The target is a winged helix-turn-helix transcriptional regulator from Eubacteriales, possibly one domain of a longer protein: MKHYTLPHQHGQSMSQLVEHIPDSEDFQIIANIFKQLSDPTRIRIFWILCHCEECVINISAMMEMSSPAVAHHLRLLRSSGLIESRREGKETYYRASQSSEAQSLHHMIEQMMDISCIHGNEHHQLPTV
The starting binder is a 63-residue minibinder, and it served as the first template: MKTLKDYTPEELFKLVFNDEEAFEFFKRKFAKADPDVAELFEEADEPLAKMAVTFILQRAANQ

Predicted structure:
Amino acid sequence: MKHYTLPHQHGQSMSQLVEHIPDSEDFQIIANIFKQLSDPTRIRIFWILCHCEECVINISAMMEMSSPAVAHHLRLLRSSGLIESRREGKETYYRASQSSEAQSLHHMIEQMMDISCIHGNEHHQLPTV
Amino acid sequence: MKTLKDYTPEELFKLVFNDEEAFEFFKRKFAKADPDVAELFEEADEPLAKMAVTFILQRAANQ
């Protein structure tokens, strides 16, 4: 049958769910976030910063990219609200924002990669059966 | 009976990624609501579109 069934999908209409959809201004913010995440380099930098706080030099080493190229991506991620920065001494450190948006994106990325859900109860390893 | 607030983020993710009818319904609904979202869906590949639909539902569940 379906590989996943919602707990209460019987009798539940999708139209009943639509009344809780965000306002138009929220959609513009959301569209910009996902436009930024369509770049595979930028999503990878965001994912790294979900797991650690780092300076440009270290991110550049992890990504095998120049610091100016990394700084460009960091600027875009910061302007979309997905990462934050702080200064400590002469260094600037970056990390994923603690906003609900950034946390939701982090969890979603890990579910797509099937990494954070490794408890083994998922049907993602469907037998060829 | 059940509202978005009764869904966990994981349930919403699985709804969108595992039920093509639900994905297409919400994708169409959100594209009608906003032209920037409609443009996103025209250019996004399916995984990105499903991420966006899931994100919007999860956000609506939190209000």
């Amino acid at each position: 049958m379906k590989h996943y069934t919602l707990p209460h999908q019987h009798g539940q209409s999708m139209s009943q769910l639509v009344e809780h959809i965000p306002d138009s201004e929220d959609f513009q913010i959301i569209a910009n976030i996902f436009k930024q995440l369509s770049d595979p380099t930028r999503i990878r930098i965001f994912w790294i910063l979900c797991h650690c706080e780092e300076c440009v030099i270290n991110i550049s080493a992890m990504m095998e990219m120049s610091s100016p190229a990394v700084a460009h991506h960091l600027r875009l991620l910061r302007s979309s609200g997905l990462i934050e920065s702080r200064r400590e001494g002469k260094e600037t450190y970056y990390r994923a924002s603690q906003s609900s948006e950034a946390q939701s994106l982090h969890h979603m990325i890990e579910q797509m990669m099937d990494i954070s859900c490794i408890h083994g109860n998922e049907h993602h390893q469907l037998p060829t059966v | 009976m059940k509202t978005l607030k009764d869904y966990t983020p994981e349930e919403l993710f699985k709804l969108v990624f595992n039920d093509e009818e639900a994905f297409e319904f919400f994708k169409r609904k959100f594209a009608k609501a906003d032209p920037d979202v409609a443009e996103l869906f025209e250019e996004a590949d399916e995984p990105l579109a499903k991420m966006a639909v899931t994100f919007i539902l999860q956000r609506a569940a939190n209000q």

The target's site is largely nonpolar. Helix residues F27, I30, F34, L37, M108, M112 and I115 supply most of the greasy surface, with M14 and L17 on another helical stretch and P7, I21 and P22 in nearby loops. Polar and charged groups border it: D26, K35, E101, H107 and Q111. The starting binder met this surface mainly with F13 and F17 on its helix 1, F25, F26 and F30 on helix 2, V37 and L40 on helix 3, and L48, M51, F55 and I56 on helix 4. Its R59 formed salt bridges with the target's D26 and E101.

Both the complexes and their binding effects described here were computed, by scoring interfaces that a model had generated; nothing was measured. Each variant was compared with the template, the best design so far, and replaced it only if its predicted binding was better.

The first variant carried F13L/L40F. It was predicted to bind far more weakly than the template. In the template, F13 on helix 1 packed against the target's M108, Q111 and M112, while L40 on helix 3 lay against F34. In the variant, neither new side chain had a dependable modelled position. Leucine is smaller than phenylalanine and not aromatic, so F13L may have given up useful contact area, but the two swaps were not separated.

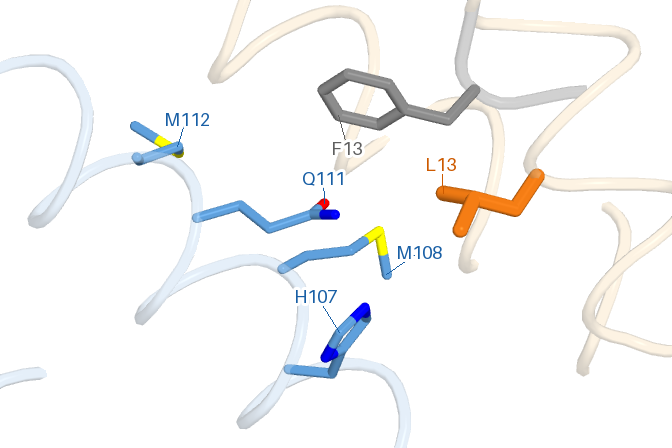
Close-up of F13L, with the old side chain gray, the new one orange and the target's H107, M108, Q111 and M112 blue. Dashes in these pictures mark polar contacts in a single prediction; a bond that most other predictions lack is treated as absent in the text.

The next variant combined A33E on helix 2 with A52T on helix 4. It was a poorer predicted binder than the template. A33 had rested on the target's F27; E33 kept that contact and added I21. At position 52, alanine and threonine both packed on F34. No contact was lost at either site, so the contacts do not explain the drop. Threonine's added bulk and polarity beside F34 is one possible cause.

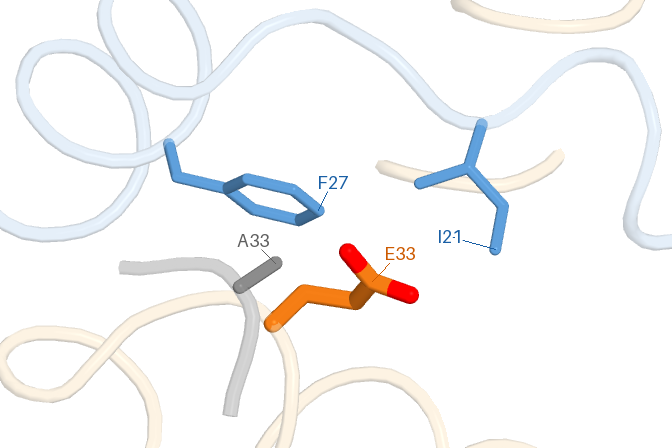
Close-up of A33E, with the target's I21 and F27.

F26Y/F55W/R59E came next. The predicted effect was strongly negative. F26 had packed on the target's M14 and L17, F55 had touched a broad patch including I30, F34, L105 and M108, and R59 had paired with D26 and E101. None of the three replacements could be placed reliably. The likeliest single problem is R59E, which sets a negative charge where the target already has two, though the other swaps may have contributed.

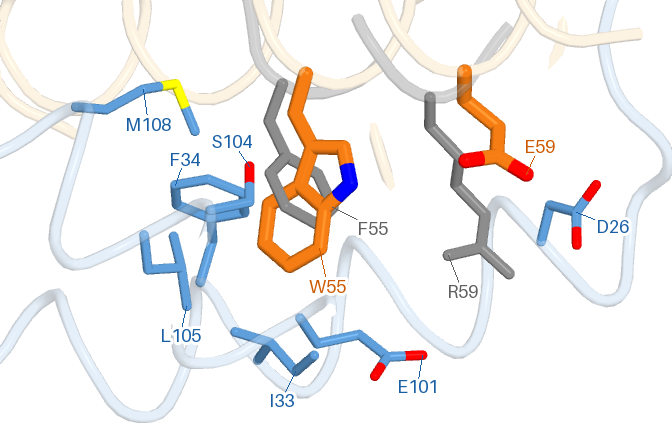
Close-up of F55W and R59E, with the target's D26, I33, F34, E101, S104, L105 and M108.

The following variant held F13N/M51L/F55V. Predicted affinity decreased greatly. The template used F13 against M108, Q111 and M112, M51 against F34, M108 and M112, and F55 against the wide patch from I30 to M108. The model gave no trustworthy placement for the new residues. Asparagine is polar and valine is small, so both probably suited this nonpolar surface less well than phenylalanine; the share of each swap is unknown.

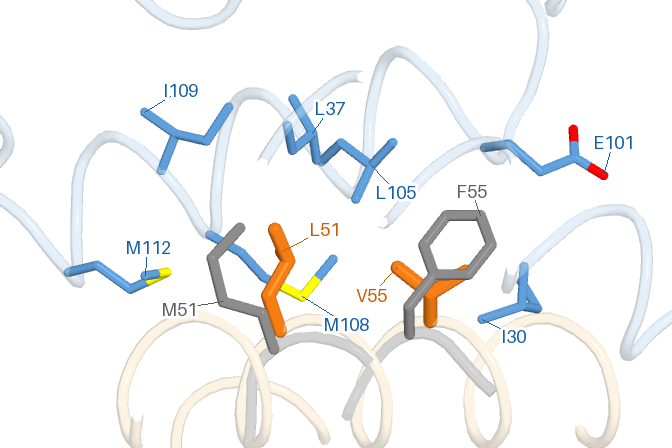
Close-up of F55V and M51L, with the target's I30, L37, E101, L105, M108, I109 and M112.

L15M/L40W was then tried. This variant was predicted to bind much more weakly. L15 on helix 1 had only grazed the target's M14, whereas L40 on helix 3 had packed on F34. Neither replacement settled into a reliable position. Tryptophan is much larger than leucine and may have been too bulky beside F34, but the pair was tested only together.

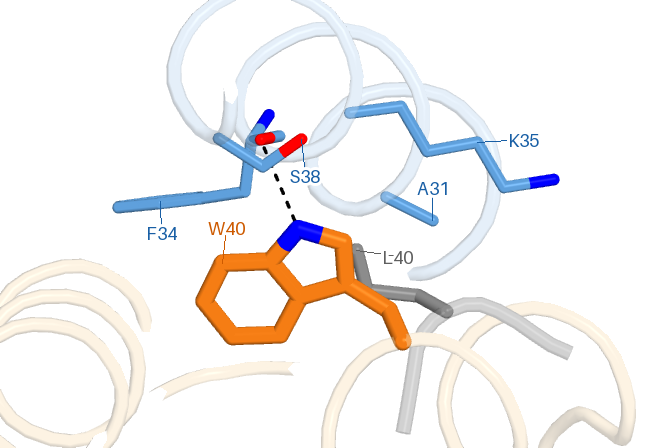
Close-up of L40W, with the target's A31, F34, K35 and S38.

Another variant paired A33E with D45S. It was a far better predicted binder and became the new template, so E33 and S45 were carried forward. E33 again packed on the target's I21 as well as F27, where A33 had reached only F27. D45, in a loop, had no steady contact, and S45 merely brushed V129. The longer side chain at 33 plausibly helped by covering more surface. Still, A33E had also appeared in the weaker A33E/A52T variant with the same contacts, so its partner matters, and the gain cannot be assigned to either swap.

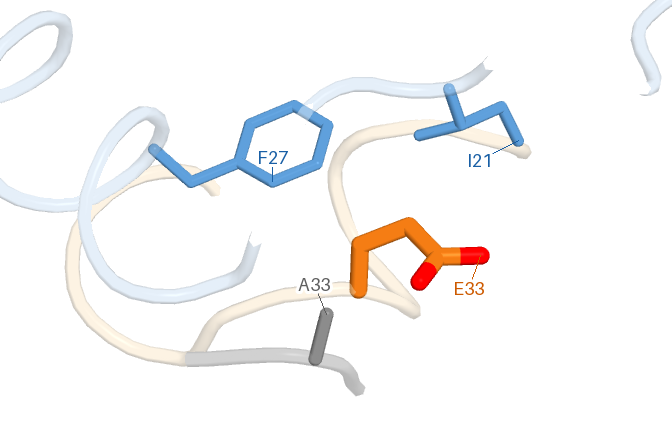
Close-up of A33E, with the target's I21 and F27.

On this template, K2W/E10T/L40D was tested. Predicted affinity fell sharply. K2, near the start of the chain, had made only slight contact with the target's L17; E10 on helix 1 had packed on H107 and hydrogen-bonded to it; L40 had packed on F34. All three new side chains lacked a dependable position. L40D would put a charge beside a nonpolar phenylalanine, a probable cost, while E10T removed an acid that had been bonded to H107.

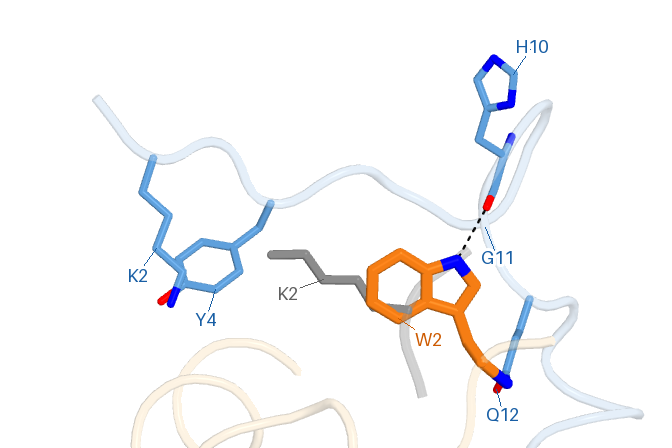
Close-up of K2W, with the target's K2, Y4, H10, G11 and Q12.

Y7H/D36M followed. The variant was predicted to bind far more weakly than the template. Y7, in the loop before helix 1, had no steady contact in this template, and H7 only grazed the target's Q12. On helix 3, D36 had lightly touched Q28 and A31, and M36 packed on both. The binder's Q63 even gained a hydrogen bond to D26. The contacts thus improved on paper and give no reason for the large loss.

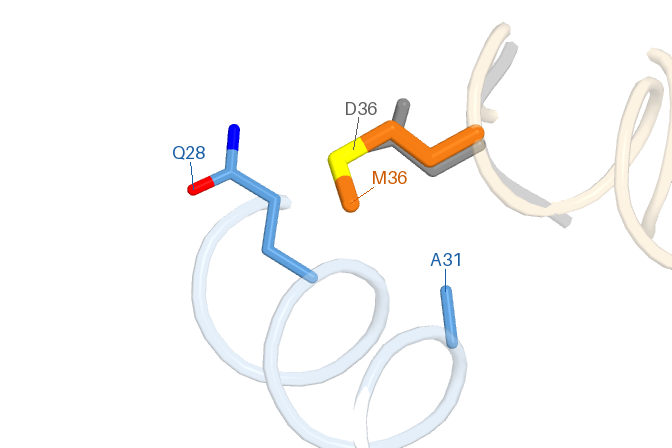
Close-up of D36M, with the target's Q28 and A31.

The next set was E21Q/F30N/R59W. It was predicted to diminish binding severely. E21 had no steady contact, F30 packed on the target's F27, and R59 held its salt bridges with D26 and E101. None of the new residues was confidently placed. F30N replaced a large aromatic ring with a small polar group opposite F27, which probably hurt; R59W also removed the positive charge that had faced two acids.

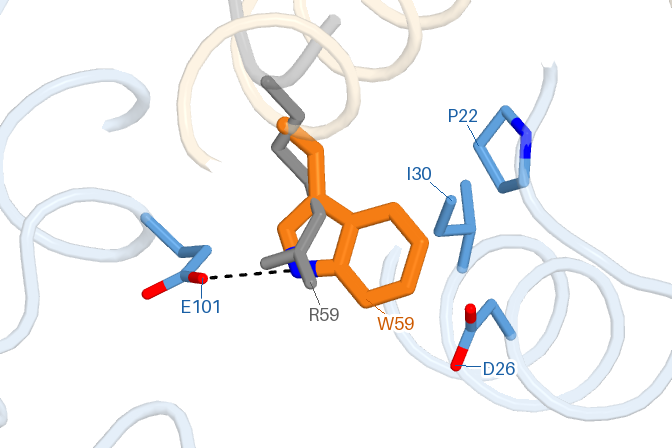
Close-up of R59W, with the target's P22, D26, I30 and E101.

L48Y/F55Y changed two residues on helix 4. The result was a much poorer predicted binder. L48 had packed on the target's F34, L37 and S38, and F55 on I30, F34, E101, S104, L105 and M108. Both tyrosines were left without a reliable modelled position. Each swap added a polar hydroxyl at a largely nonpolar contact, a plausible handicap, although the variant does not show which one mattered more.

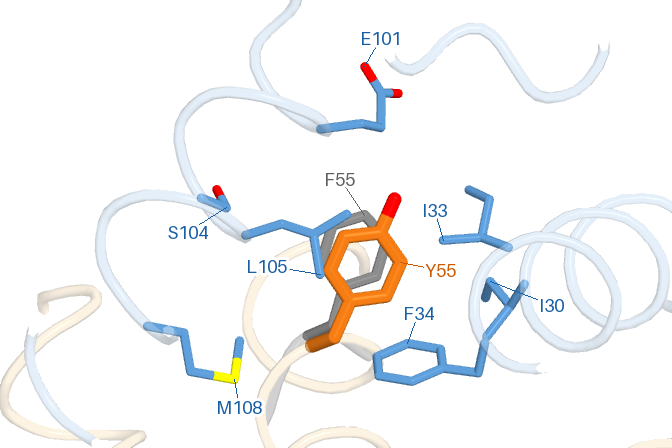
Close-up of F55Y, with the target's I30, I33, F34, E101, S104, L105 and M108.

E10D/F17M/R59Y was the next combination. It was predicted to bind more tightly than the template, a plain gain, and D10, M17 and Y59 were carried forward. D10 kept the hydrogen bond to the target's H107 and added one to Q111. M17 still packed on M112 and now reached I115. Y59 gave up the salt bridges of R59 with D26 and E101, but packed on P22, D26 and I30 and hydrogen-bonded to D26. Elsewhere, D34 gained a hydrogen bond to S24, and F55 lost its contact with S104. Tyrosine offers both an aromatic face and a polar group, which may suit this mixed spot, but the three swaps were not tested apart.

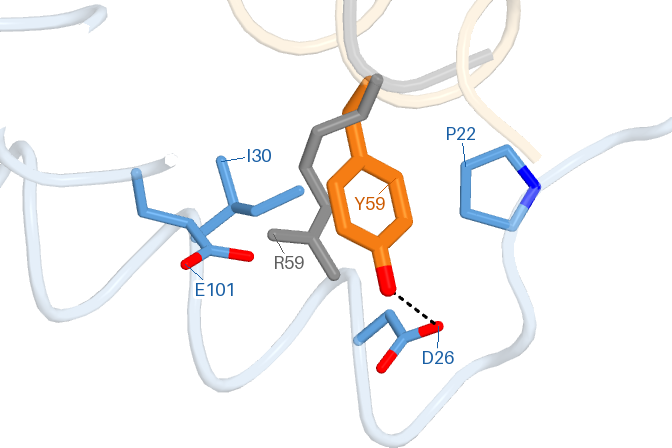
Close-up of R59Y, with the target's P22, D26, I30 and E101.

From the new template came P47Y/A52M/F55Y. Predicted affinity decreased greatly. P47, at the start of helix 4, had barely met the target's M112, while Y47 packed on it. M52 kept the F34 contact of A52. Y55 retained I30, F34 and L105, lost E101 and gained M108. Beyond the swaps, D36 formed a salt bridge with K35 and L40 touched A31, but D34 lost its hydrogen bond to S24 and V37 its packing on F27. The added hydroxyl of Y55 on a nonpolar patch may again have been a cost.

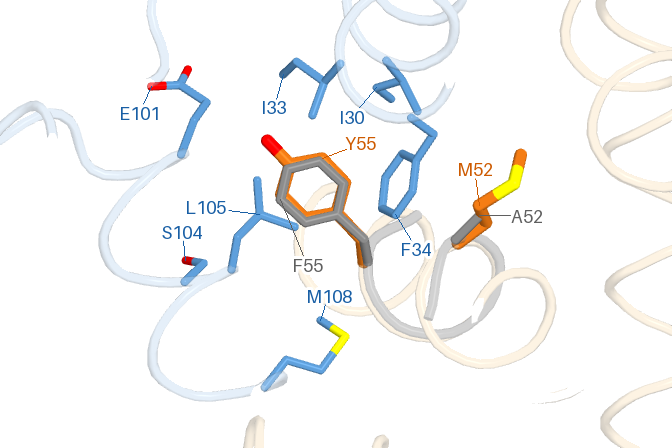
Close-up of F55Y and A52M, with the target's I30, I33, F34, E101, S104, L105 and M108.

E42K/L48M was a smaller change. It gave a poorer predicted binder. Residue 42 on helix 3 had no steady contact with the target either before or after the swap. L48 had packed on F34, L37 and S38; M48 kept the first two and lost S38. The neighboring M51 also lost its contact with F34. This thinner packing around F34 is a reasonable explanation, though E42K could have acted in ways the contacts do not show.

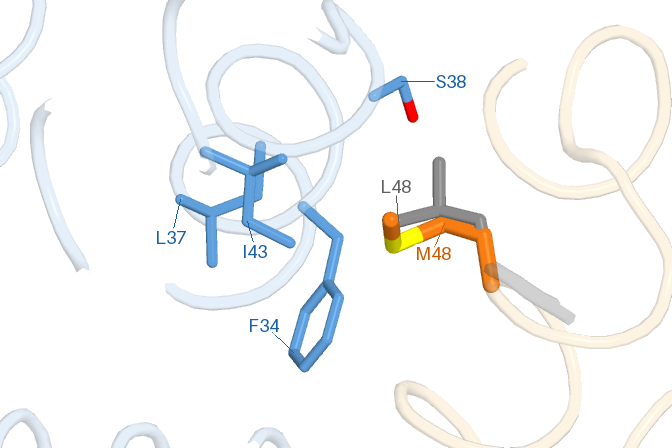
Close-up of L48M, with the target's F34, L37, S38 and I43.

E33K/Q58L reversed the charge at position 33. The predicted effect was strongly negative. K33 packed on the target's I21 and F27 just as E33 had, so the nonpolar contacts survived. Q58 on helix 4 had lightly touched S104 and M108, and L58 touched only S104. P47 gained packing on M112, while F13 lost I115. The change from negative to positive at 33 may have mattered, but Q58L was present too.

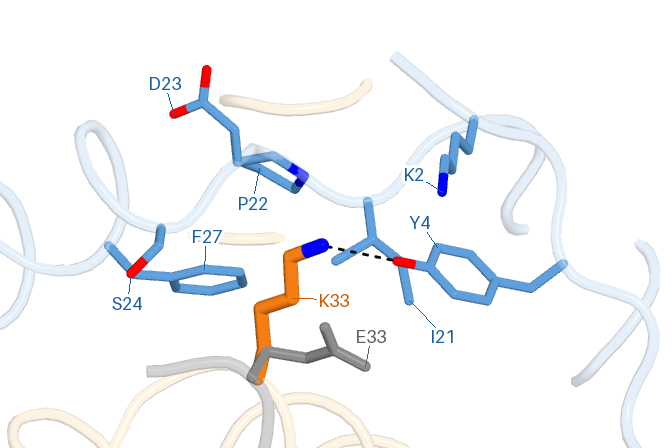
Close-up of E33K, with the target's K2, Y4, I21, P22, D23, S24 and F27.

F13Y/E21K altered helices 1 and 2. The variant was predicted to bind more weakly. F13 had packed on the target's M108, Q111, M112 and I115, but Y13 kept only Q111. E21 had packed on H8 in this template, and K21 had no steady contact. F25 gained a contact with S15. Tyrosine's polar hydroxyl probably fitted less well among the methionines and isoleucine, while the loss at H8 may have added to the cost.

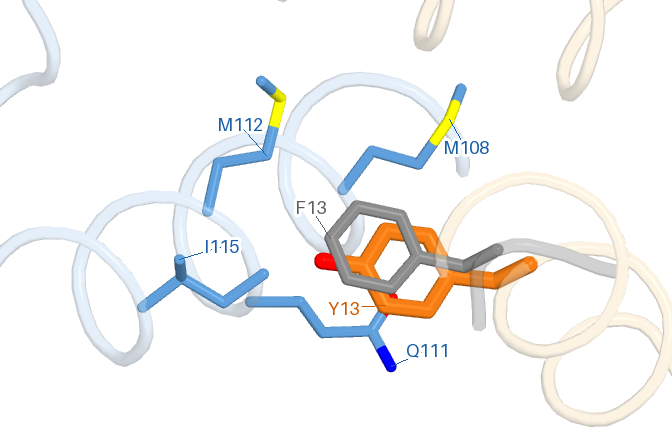
Close-up of F13Y, with the target's M108, Q111, M112 and I115.

The next variant joined D36E/P47E/A52I. It was a far poorer predicted binder. E36 packed on the target's K35 and formed a salt bridge with it, where D36 had only brushed Q28 and A31. E47 packed on M112, and I52 stayed on F34. L15, F30 and L40 gained contacts with M14, V18 and A31 respectively, but D34 lost its hydrogen bond to S24 and M51 its packing on F34. The new salt bridge evidently did not make up for the combined cost. E47 may have contributed by placing a charge against nonpolar M112.

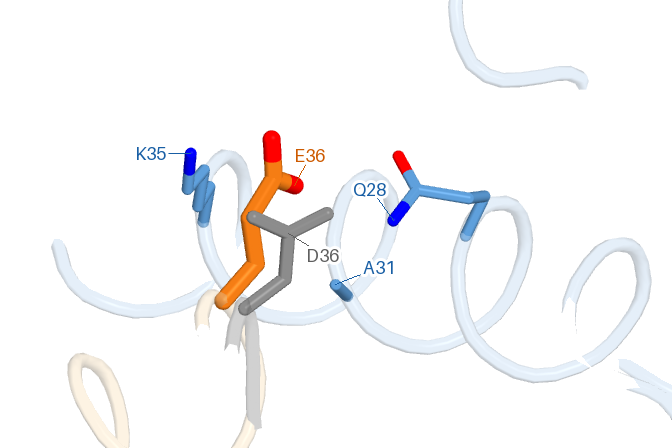
Close-up of D36E, with the target's Q28, A31 and K35.

P47E/L48M/A52I kept two of those swaps and left D36 alone. Predicted binding again dropped by a large margin. E47 packed on the target's M112 and I52 on F34, as before. M48 held only F34, losing both L37 and S38. L40 gained A31 and K35, while D34 again lost S24 and M51 lost F34. The loss of D36E had not restored binding, so that swap was not needed for a large drop.

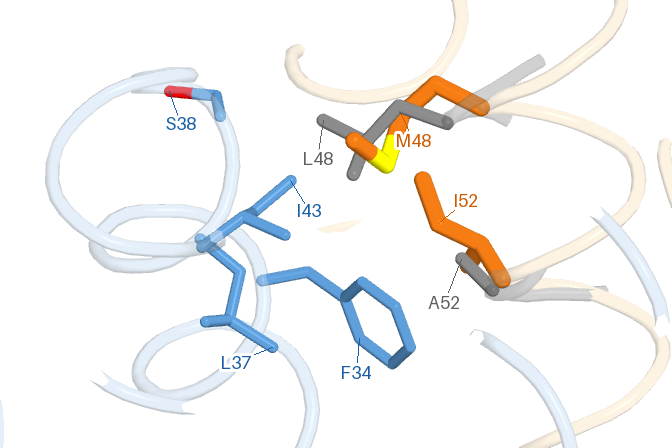
Close-up of L48M and A52I, with the target's F34, L37, S38 and I43.

P47E/A52I tested the shared pair without either companion. It too was predicted to diminish binding greatly. The pair was therefore enough for a large loss without D36E or L48M. E47 still packed on the target's M112 and I52 on F34, and D36 now formed a salt bridge with K35. Against this, D10 lost its hydrogen bond to H107, D34 lost S24 and V37 lost F27. A charge against M112 and extra bulk beside F34 are both plausible causes, and the pair does not separate them.

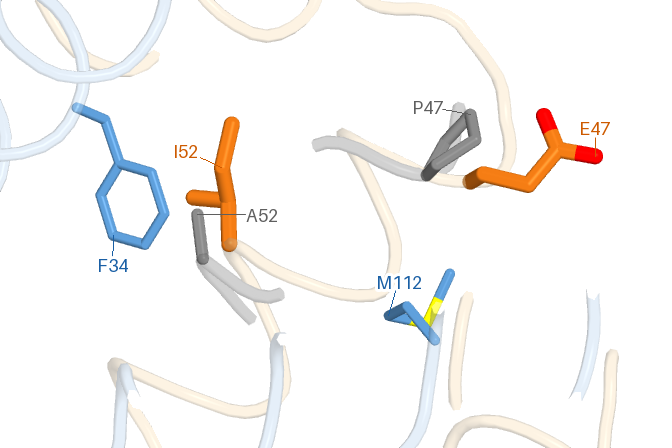
Close-up of P47E and A52I, with the target's F34 and M112.

The best design was therefore the template set by E10D/F17M/R59Y, which also carried A33E and D45S: MKTLKDYTPDELFKLVMNDEEAFEFFKRKFAKEDPDVAELFEEASEPLAKMAVTFILQYAANQ

Compared with the starting binder, it was predicted to bind far more tightly.

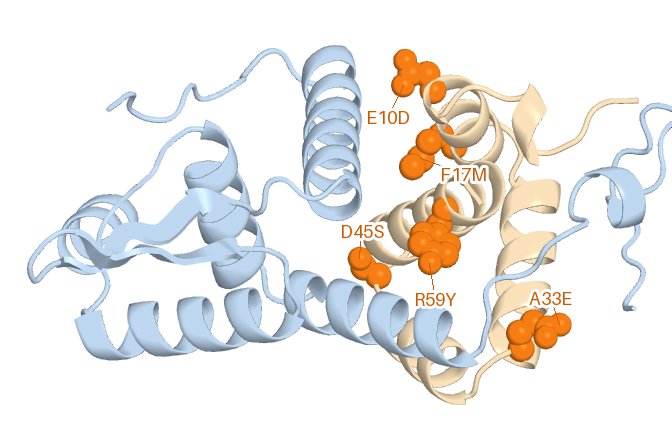
The whole complex, with the target pale blue, the binder pale orange and the side chains that differ from the start shown as orange spheres.

For this target, the predictions favor a binder that keeps large nonpolar side chains over the F27, I30, F34, M108 and M112 surface. Phenylalanine was favored at 13 over leucine, asparagine and tyrosine, and at 55 over valine, tryptophan and tyrosine, although every one of those swaps came with others. Leucine was likewise favored at 40 over a larger aromatic or a charge, and at 48 over methionine or tyrosine, with the same reservation. At 17, methionine belonged to a successful combination and reached both M112 and I115.

Around this core, polar groups appear useful where the target offers partners. An acid at 10 can hydrogen-bond to H107, and aspartate there also reached Q111. Glutamate at 33 featured in the largest gain, but also in a weaker variant, so its benefit depends on context; lysine there fared badly alongside Q58L. At 59, tyrosine took the place of arginine in a better design, which suggests that packing plus a hydrogen bond to D26 can stand in for the salt bridges. Glutamate and tryptophan at 59 appeared only in variants that lost heavily.

The predictions advise against glutamate at 47 together with isoleucine at 52. More tentatively, they favor keeping proline at 47 and small alanine at 52, since every larger residue tried at 52 came in a weaker variant. They also caution against judging a swap by its new contacts alone: salt bridges to K35 and added packing on M112 appeared repeatedly in designs predicted to bind far more weakly.